Interface mutations in a minibinder designed against a Mytilus chitin-binding domain protein

The target was a chitin-binding type-2 domain-containing protein from the mussel Mytilus, and the sequence used may represent just one domain of it.

Target sequence: MLTFLVFMIVGAIVLKADDEPCDNKRCDPDILLKECRNDPTLLLPHPGECQVYYDCSVLYENVPRYFEQHLEECRYPLLFSTKSLKCEQPEDVDCGERREYKDRCDYRREQCGTSHCYCQLRYPSCIGKTDGLNSFPYRPNTPYYIICENQRLKSAGLCGKDSVTGKQMFFIKDGCF

Starting sequence of the 73-residue binder: GITLQELAESLEVEANDPSDPNAAAKLKEARDFSYSAADLLKEEYGADSEEAKEEFMNMMKQFLKDRGLSIKQ

Predicted structure:
């Protein structure tokens, strides 16, 4: 009967979380605005996305597509560190409960609103792919390949020409032939 | 012959499972992909060549298959 008392004391210590500006993958815009007025230098992690944060010094005249007031996004592949309050390399950031996106096309800045801008044609996913050379997604048996590292897209390229025949080589399975 | 954009516009795509609650979103994604692929291939080939159209169809077949979609007959 007395053992659960210790657990309740630990749980009850979190008493002052009523007016958190951000929870549950969103920030309440009214609470955020109030916090930013109190401290215009404030930086807050986005609760849902590891690469996204709020910067109270940022005010948009016209909020960009998929953005919000005070919202900023690290340049791919960087993630926002709650330890340093800076965008840092993925290996140096603990995302905690925030979603860590490995695809460039999941960054808000990389998304576009037109039917002629399918992002993964330009920045293919490396999720589930081995490090190094991989076939270009949706373009098998072409000269195009991608280079993956830790499931992130490092670069894309073209196979060269065969040194003997001079013919364009194609990326097949695991190499240029 | 038709242009790559005309080829993309002429494709009629359907969901393999009509009861899929995401069918409308997948069909919109397929249209966006088709227009983007046509632009990409026109830029790379420099023309609306038969080779470019063949690659376009191969890209579409791969994309649609991965998403449970098909080209209408």
């Amino acid at each position: 009967m007395l053992t659960f008392l210790v657990f309740m004391i630990v749980g009850a210590i979190v008493l002052k979380a009523d007016d958190e500006p951000c929870d549950n993958k969103r920030c309440d815009p009214d609470i955020l605005l109030k916090e930013c007025r109190n401290d215009p230098t404030l930086l807050l992690p986005h609760p849902g996305e590891c690469q996204v944060y709020y910067d109270c010094s940022v005010l948009y005249e016209n909020v960009p597509r998929y953005f919000e007031q005070h919202l900023e996004e690290c340049r791919y592949p960087l993630l926002f560190s709650t330890k340093s309050l800076k965008c840092e390399q993925p290996e140096d950031v603990d995302c905690g409960e925030r979603r860590e996106y490995k695809d460039r096309c999941d960054y808000r800045r990389e998304q576009c609103g037109t039917s002629h801008c399918y992002c993964q044609l330009r920045y293919p996913s490396c999720i589930g792919k081995t490090d190094g050379l991989n076939s270009f997604p949706y373009r098998p048996n072409t000269p195009y390949y991608i280079i993956c590292e830790n499931q992130r897209l490092k670069s894309a390229g073209l196979c060269g020409k065969d040194s003997v025949t001079g013919k364009q080589m194609f990326f097949i399975k695991d190499g240029c032939f | 012959g038709i242009t790559l954009q005309e080829l993309a516009e002429s494709l009629e795509v359907e969901a393999n499972d009509p009861s899929d609650p995401n069918a409308a979103a997948k069909l919109k994604e397929a249209r966006d992909f088709s227009y983007s692929a046509a632009d990409l291939l026109k830029e790379e080939y420099g023309a609306d060549s038969e080779e470019a159209k063949e690659e376009f169809m191969n890209m579409m077949k791969q994309f649609l298959k991965d998403r449970g979609l098909s080209i209408k007959q």

The site on the target consisted mostly of loop residues (S115, H116, C117, Y118, F136, Y138, R139 and T142), together with L121 and R122 in a helix and Y144 in a strand. The starting binder faced this aromatic and basic surface with its second and third helices. All structures and effects on binding described here were computed predictions, not measurements. Each mutant was compared with its parent, the best design up to that point. Mutations always refer to the binder.

Q5N, in helix 1, was predicted to be harmless, with no clear gain. The glutamine had only grazed the target's H116, and the shorter asparagine made no lasting contact. Elsewhere, binder E43 gained a salt bridge with target R122 and binder M59 met target L121, but these brought no evident benefit, and the starting design remained the parent.

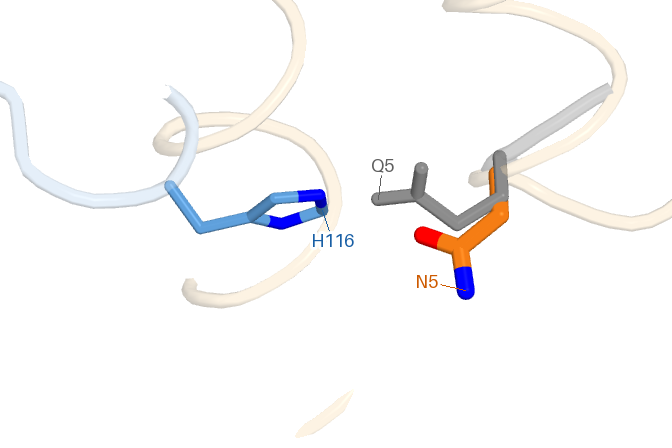
Q5N beside target H116, with the old side chain in gray, the new one in orange and target residues in blue. These views use one predicted model apiece and draw its polar contacts as dashes; some don't hold up in repeat predictions, and the text doesn't count them.

L40M, in helix 2, was predicted to strengthen binding. Leucine had hardly reached the target's L121 and R139, whereas methionine settled against both. Its longer, unbranched side chain probably suited the space between the target's leucine and the hydrocarbon stem of the arginine. This mutant became the parent.

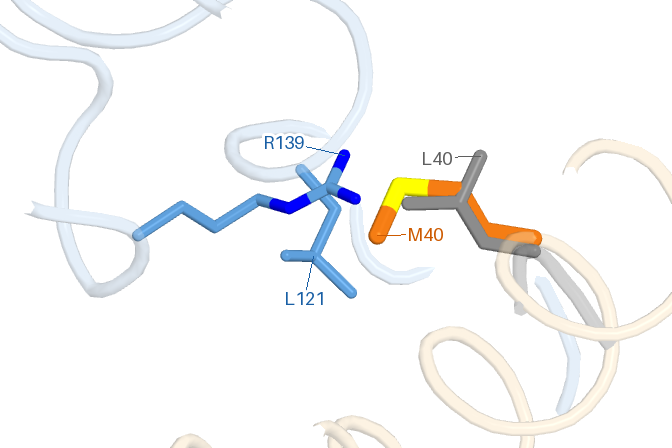
L40M with target residues L121 and R139.

The combination of E29R, E44A and Q62V came out behind in the prediction. In helix 2, E29 had hydrogen-bonded to the target's Y118 and rested against it, while arginine only brushed it. Alanine at position 44 gave up a salt bridge with target R139, along with a hydrogen bond and packing at Y144. In helix 3, valine preserved the contacts of Q62 with target Y138 and P140. The lost polar interactions were a plausible cause, although the cost could not be assigned to one mutation.

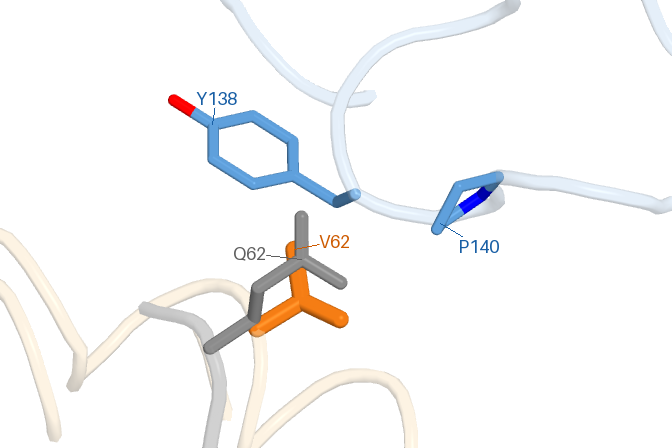
Q62V with target residues Y138 and P140.

F33N was predicted to be very harmful, and the complex could no longer be modelled with confidence. In the parent, this helix 2 phenylalanine lay against the target's Y118, L121 and Y138. A small polar amide presumably could not replace a broad nonpolar ring among those side chains.

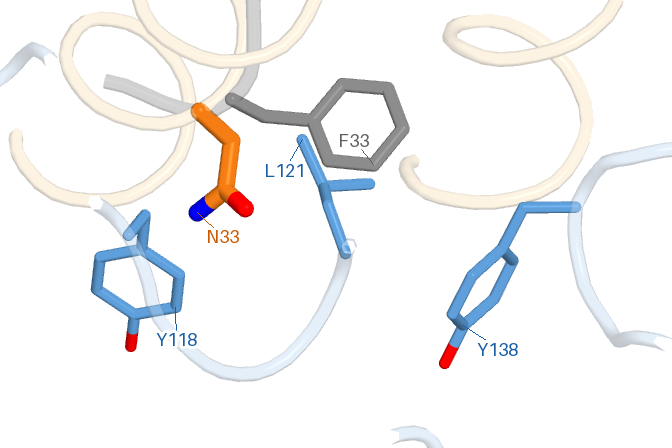
F33N with target residues Y118, L121 and Y138.

Together, S36H, E55Q and M59E fell far behind in the prediction, and the binder adopted a different pose. S36, in helix 2, had hydrogen-bonded to the target backbone at H116, C117 and Y118; the histidine lay instead against F136 and Y144. In helix 3, position 55 exchanged its salt bridge with target R139 for contact with Y118, and position 59 left R139 for Y118, L121 and a salt bridge with R122. Histidine may have been too bulky to sit against the loop backbone, but it was not tested alone.

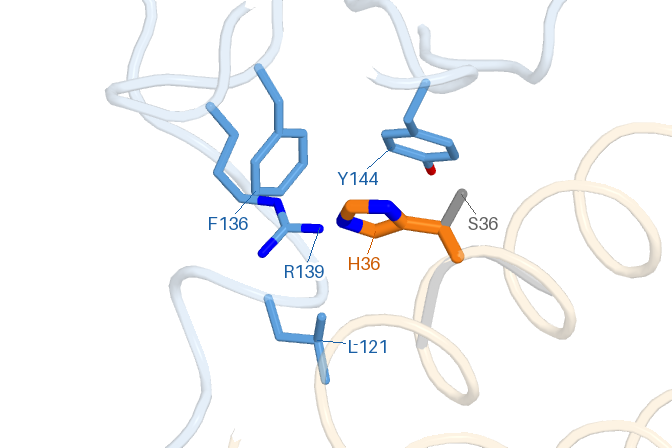
S36H with target residues L121, F136, R139 and Y144, the old binder laid onto the new pose.

F63Y, in helix 3, was predicted to weaken binding. Both rings lay against the target's Y118 and Y138, although binder E44 lost its packing against target Y144 in the mutant. The added hydroxyl may have been poorly accommodated, but the local contacts did not explain the decline.

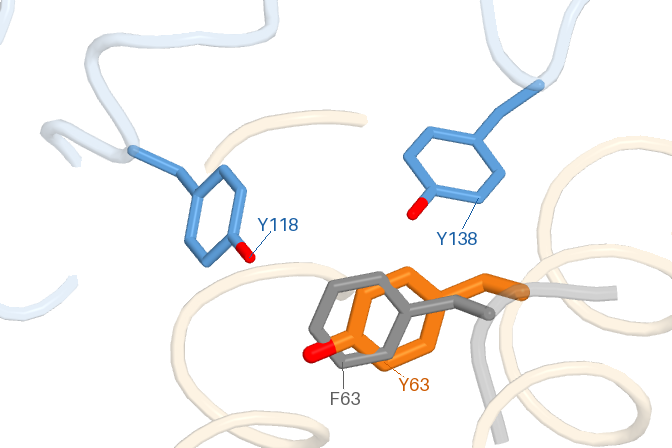
F63Y with target residues Y118 and Y138.

E29R on its own was predicted to weaken binding greatly. The hydrogen bond and close packing with the target's Y118 again gave way to a glancing contact. Replacing an acid with a long, positively charged side chain probably suited this basic site poorly. The setback was larger than when E44A and Q62V accompanied it, which suggested that the effects did not simply add.

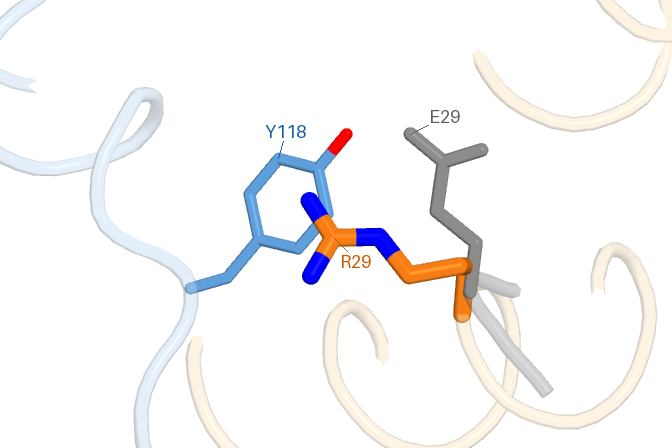
E29R with target residue Y118.

S36T came out ahead in the prediction. Threonine kept the hydrogen bond to the backbone of target Y118, though not those to H116 and C117, and extended its packing from Y118 to L121 and R122. Nearby, binder M40 reached R122 and E43 formed a salt bridge with it. Binder D32 shifted from target S115 to H116, Y35 left S115, and D39 lost its hydrogen bond to H116. The extra methyl group apparently added nonpolar contact worth more than the lost bonds. This mutant, carrying L40M and S36T, became the parent.

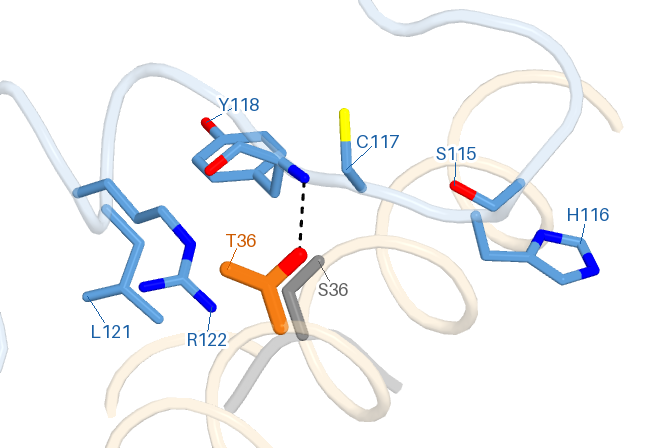
S36T with target residues S115, H116, C117, Y118, L121 and R122.

A mutant with T36D, M40L and D66E was predicted to bind much more weakly. Aspartate at position 36 retained the backbone hydrogen bond and formed a salt bridge with target R122, but its packing moved from Y118 and R122 to C117, with L121 retained. Leucine still touched L121 and R122, and position 66, in helix 3, only skimmed target Y138 with either acid. Confining a carboxylate beside the loop may have cost more than the salt bridge returned, although the earlier gain from methionine had also been reversed.

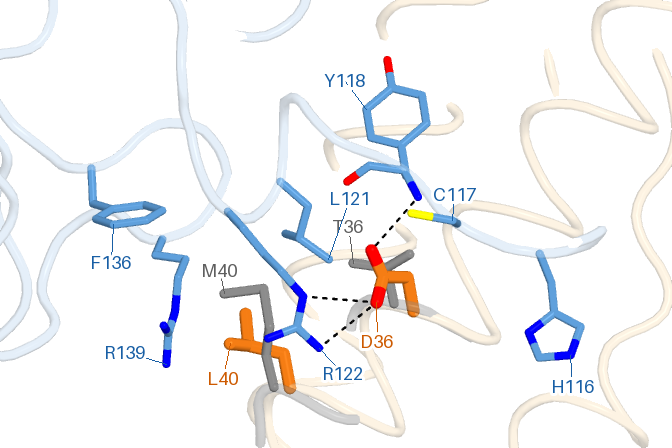
T36D and M40L with target residues including C117, Y118, L121 and R122.

The prediction marked E55V as harmful. Glutamate had formed a salt bridge with the target's R139, and valine made no sustained contact with the target. The removal of negative charge near that arginine was a likely reason.

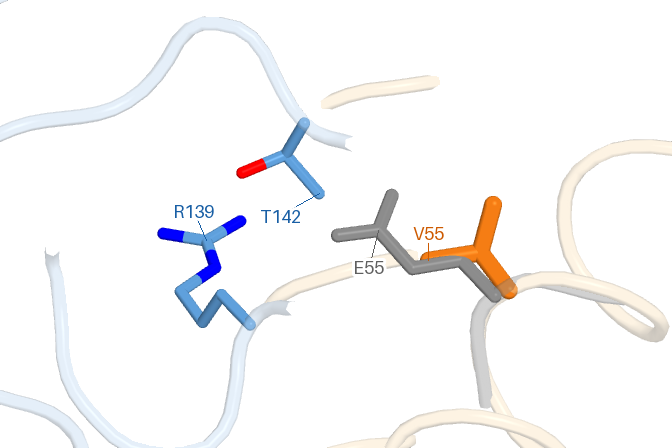
E55V with target residues R139 and T142.

Combining E29M, M40W and E44K put the design far behind in the prediction and left it without a reliable binding pose. The parent's residues had engaged the target at Y118 (E29), L121 and R122 (M40), and R139 and Y144 (E44). Lysine could have repelled R139, tryptophan could have crowded L121, and methionine lacked the acidic group of E29, but these possibilities could not be separated.

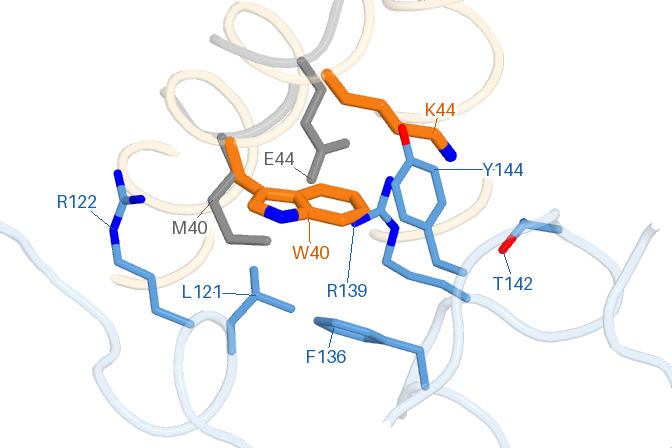
M40W and E44K laid onto the parent's pose, with target residues including L121, R122, R139 and Y144.

E29W, D32T and E43W were jointly predicted to be very harmful, and no dependable complex emerged. In the parent, E29 had bonded to target Y118, D32 had rested against H116, and E43 had paired with R122. The mutant removed these acids from helix 2 and introduced bulky rings, so lost charge and crowding may both have contributed.

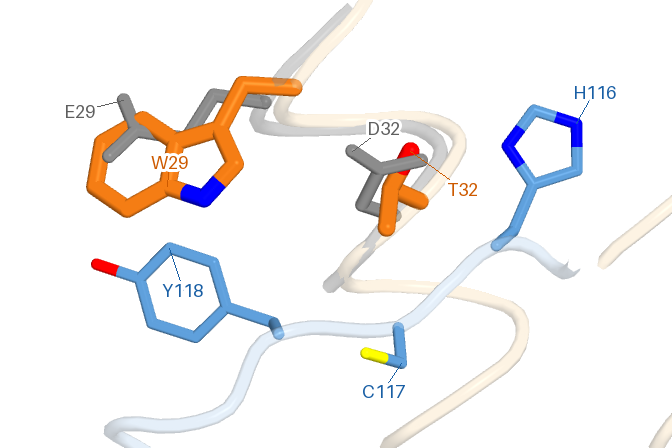
D32T and E29W laid onto the parent's pose, with target residues H116, C117 and Y118.

With T36S, M40L and Y45F, predicted binding weakened sharply. Serine restored the backbone hydrogen bonds to target H116 and C117, and the earlier contacts of binder D32, Y35 and D39 returned. However, position 36 lost target L121 and R122, position 40 lost R122, and binder M59 lost L121. F45, in helix 2, came just within reach of target R139, where tyrosine had made no regular contact. Undoing both accepted mutations probably explained much of the decline, although Y45F may have added to it.

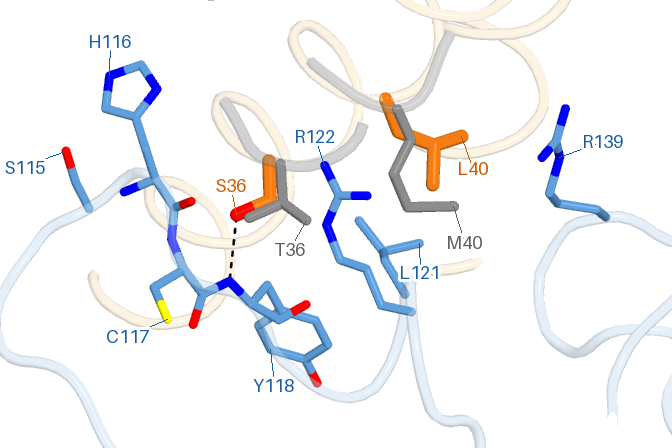
T36S and M40L with target residues including H116, C117, Y118, L121 and R122.

F33Q came out far behind in the prediction, with no trustworthy placement of the binder. Glutamine is longer than asparagine, yet it too failed to stand in for the ring against the target's Y118, L121 and Y138. Both results pointed to a need for a large nonpolar surface here.

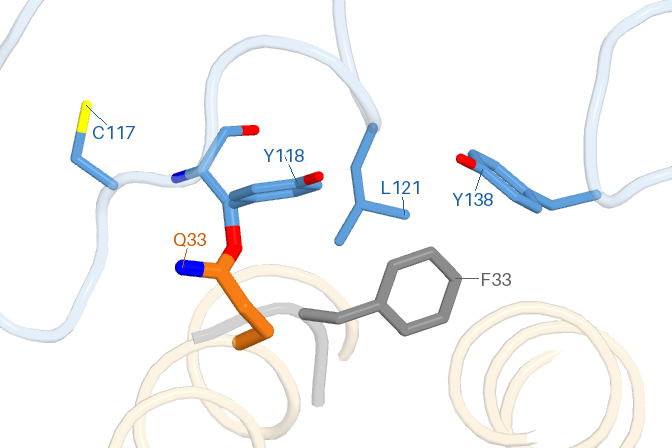
F33Q with target residues C117, Y118, L121 and Y138.

E55D left predicted binding essentially unchanged, and the parent was retained. The shorter aspartate lost the salt bridge with target R139 and had no stable contact, just as valine had. Since only valine was harmful, a nearby negative charge, or at least a polar side chain, seemed to matter more than the direct bridge.

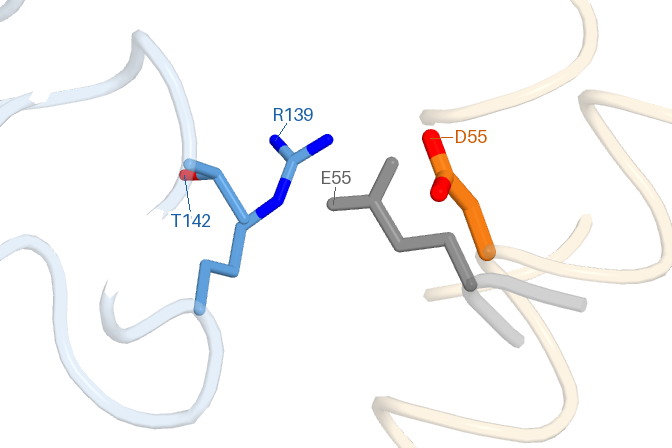
E55D with target residues R139 and T142.

The set of D32N, T36E and M59I was predicted to weaken binding substantially. Position 32 moved from target H116 to S115, and position 59 kept R139 but lost L121, while binder M40 gained contact with R139. Glutamate at position 36 preserved the threonine's contacts and added C117 and a salt bridge with R122. As with aspartate, an acid here accompanied a large setback despite the new bridge, though neither acid was tested alone.

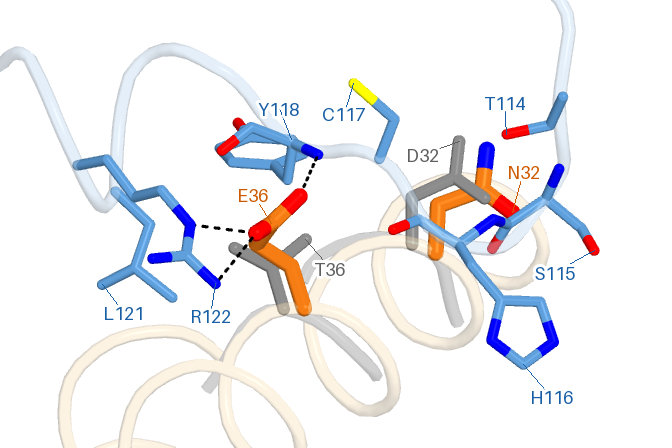
T36E and D32N with target residues including S115, H116, C117, Y118, L121 and R122.

In combination, Q5R, E29D and Q62A were predicted to be helpful. Position 5 stayed clear of the target. D29 remained against target Y118 without the hydrogen bond, so that bond appeared dispensable with the acid retained. A62 kept target Y138 and released P140. Meanwhile, binder D32 gained contact with Y118, and D66 lay against Y138 and hydrogen-bonded to it. The shorter side chains may have let their neighbours approach these tyrosines, but no single mutation could be credited. All three were carried into the new parent.

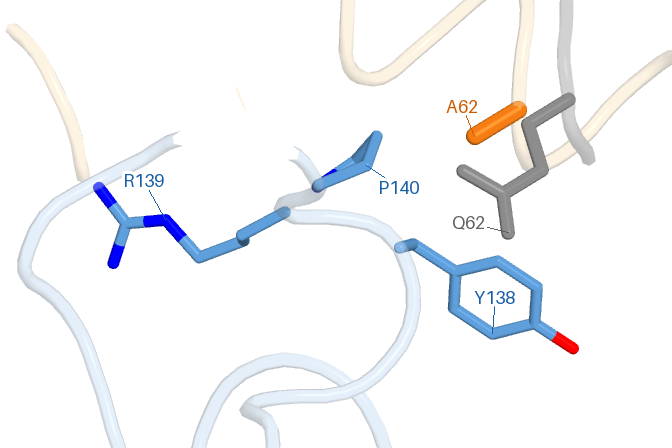
Q62A with target residues Y138, R139 and P140.

D66I proved neutral in the prediction. Isoleucine stayed against the target's Y138 but could not hydrogen-bond to it, and binder D32 gained contact with target C117. Nonpolar packing may have offset the lost bond. The parent was kept.

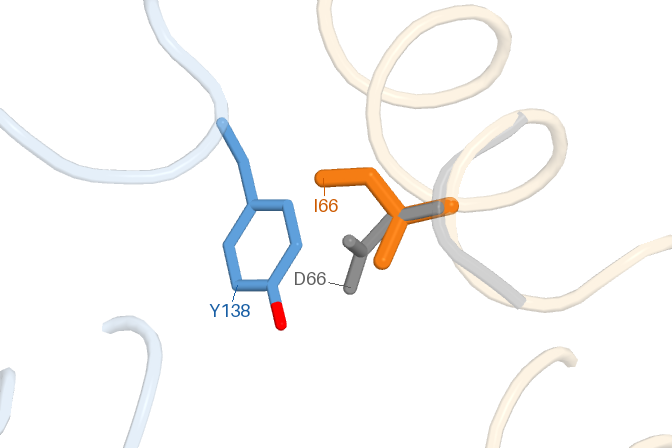
D66I with target residue Y138.

The best design therefore carried Q5R, E29D, S36T, L40M and Q62A. It came out far ahead of the starting design in the prediction, and its interface was modelled with confidence.

Final sequence: GITLRELAESLEVEANDPSDPNAAAKLKDARDFSYTAADMLKEEYGADSEEAKEEFMNMMKAFLKDRGLSIKQ

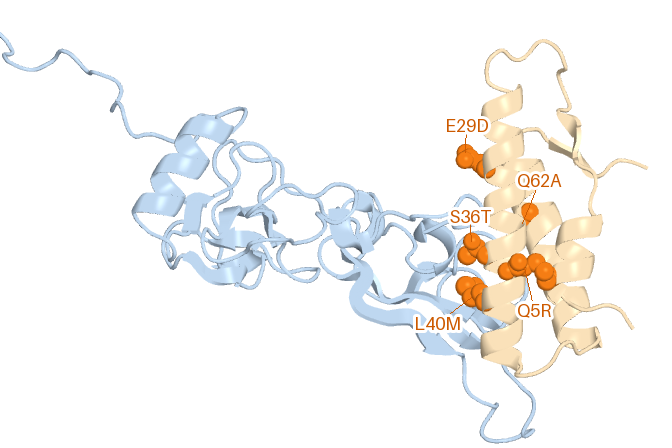
The final complex, with the target in pale blue, the binder in pale orange and side chains that differ from the start as orange spheres.

Overall, the predictions favored a nonpolar core against the target's Y118, L121 and Y138, bordered by acidic residues. In the binder, that meant phenylalanine at position 33 and, over tyrosine, at 63. Position 36 was best served by threonine, which combined a backbone hydrogen bond with packing, and position 40 by methionine reaching L121, R122 and R139, with M59 alongside. The favored border had an acid at 29 beside Y118, E43 facing R122, E44 facing R139 and Y144, and either acid at 55, although E43 and E44 were changed only in combinations. Alanine was acceptable at 62, as was aspartate or isoleucine at 66. The predictions argued against polar amides at 33, arginine at 29 and valine at 55 and, less conclusively, against histidine or acids at 36 and tryptophan or lysine in place of the other contact residues of helix 2.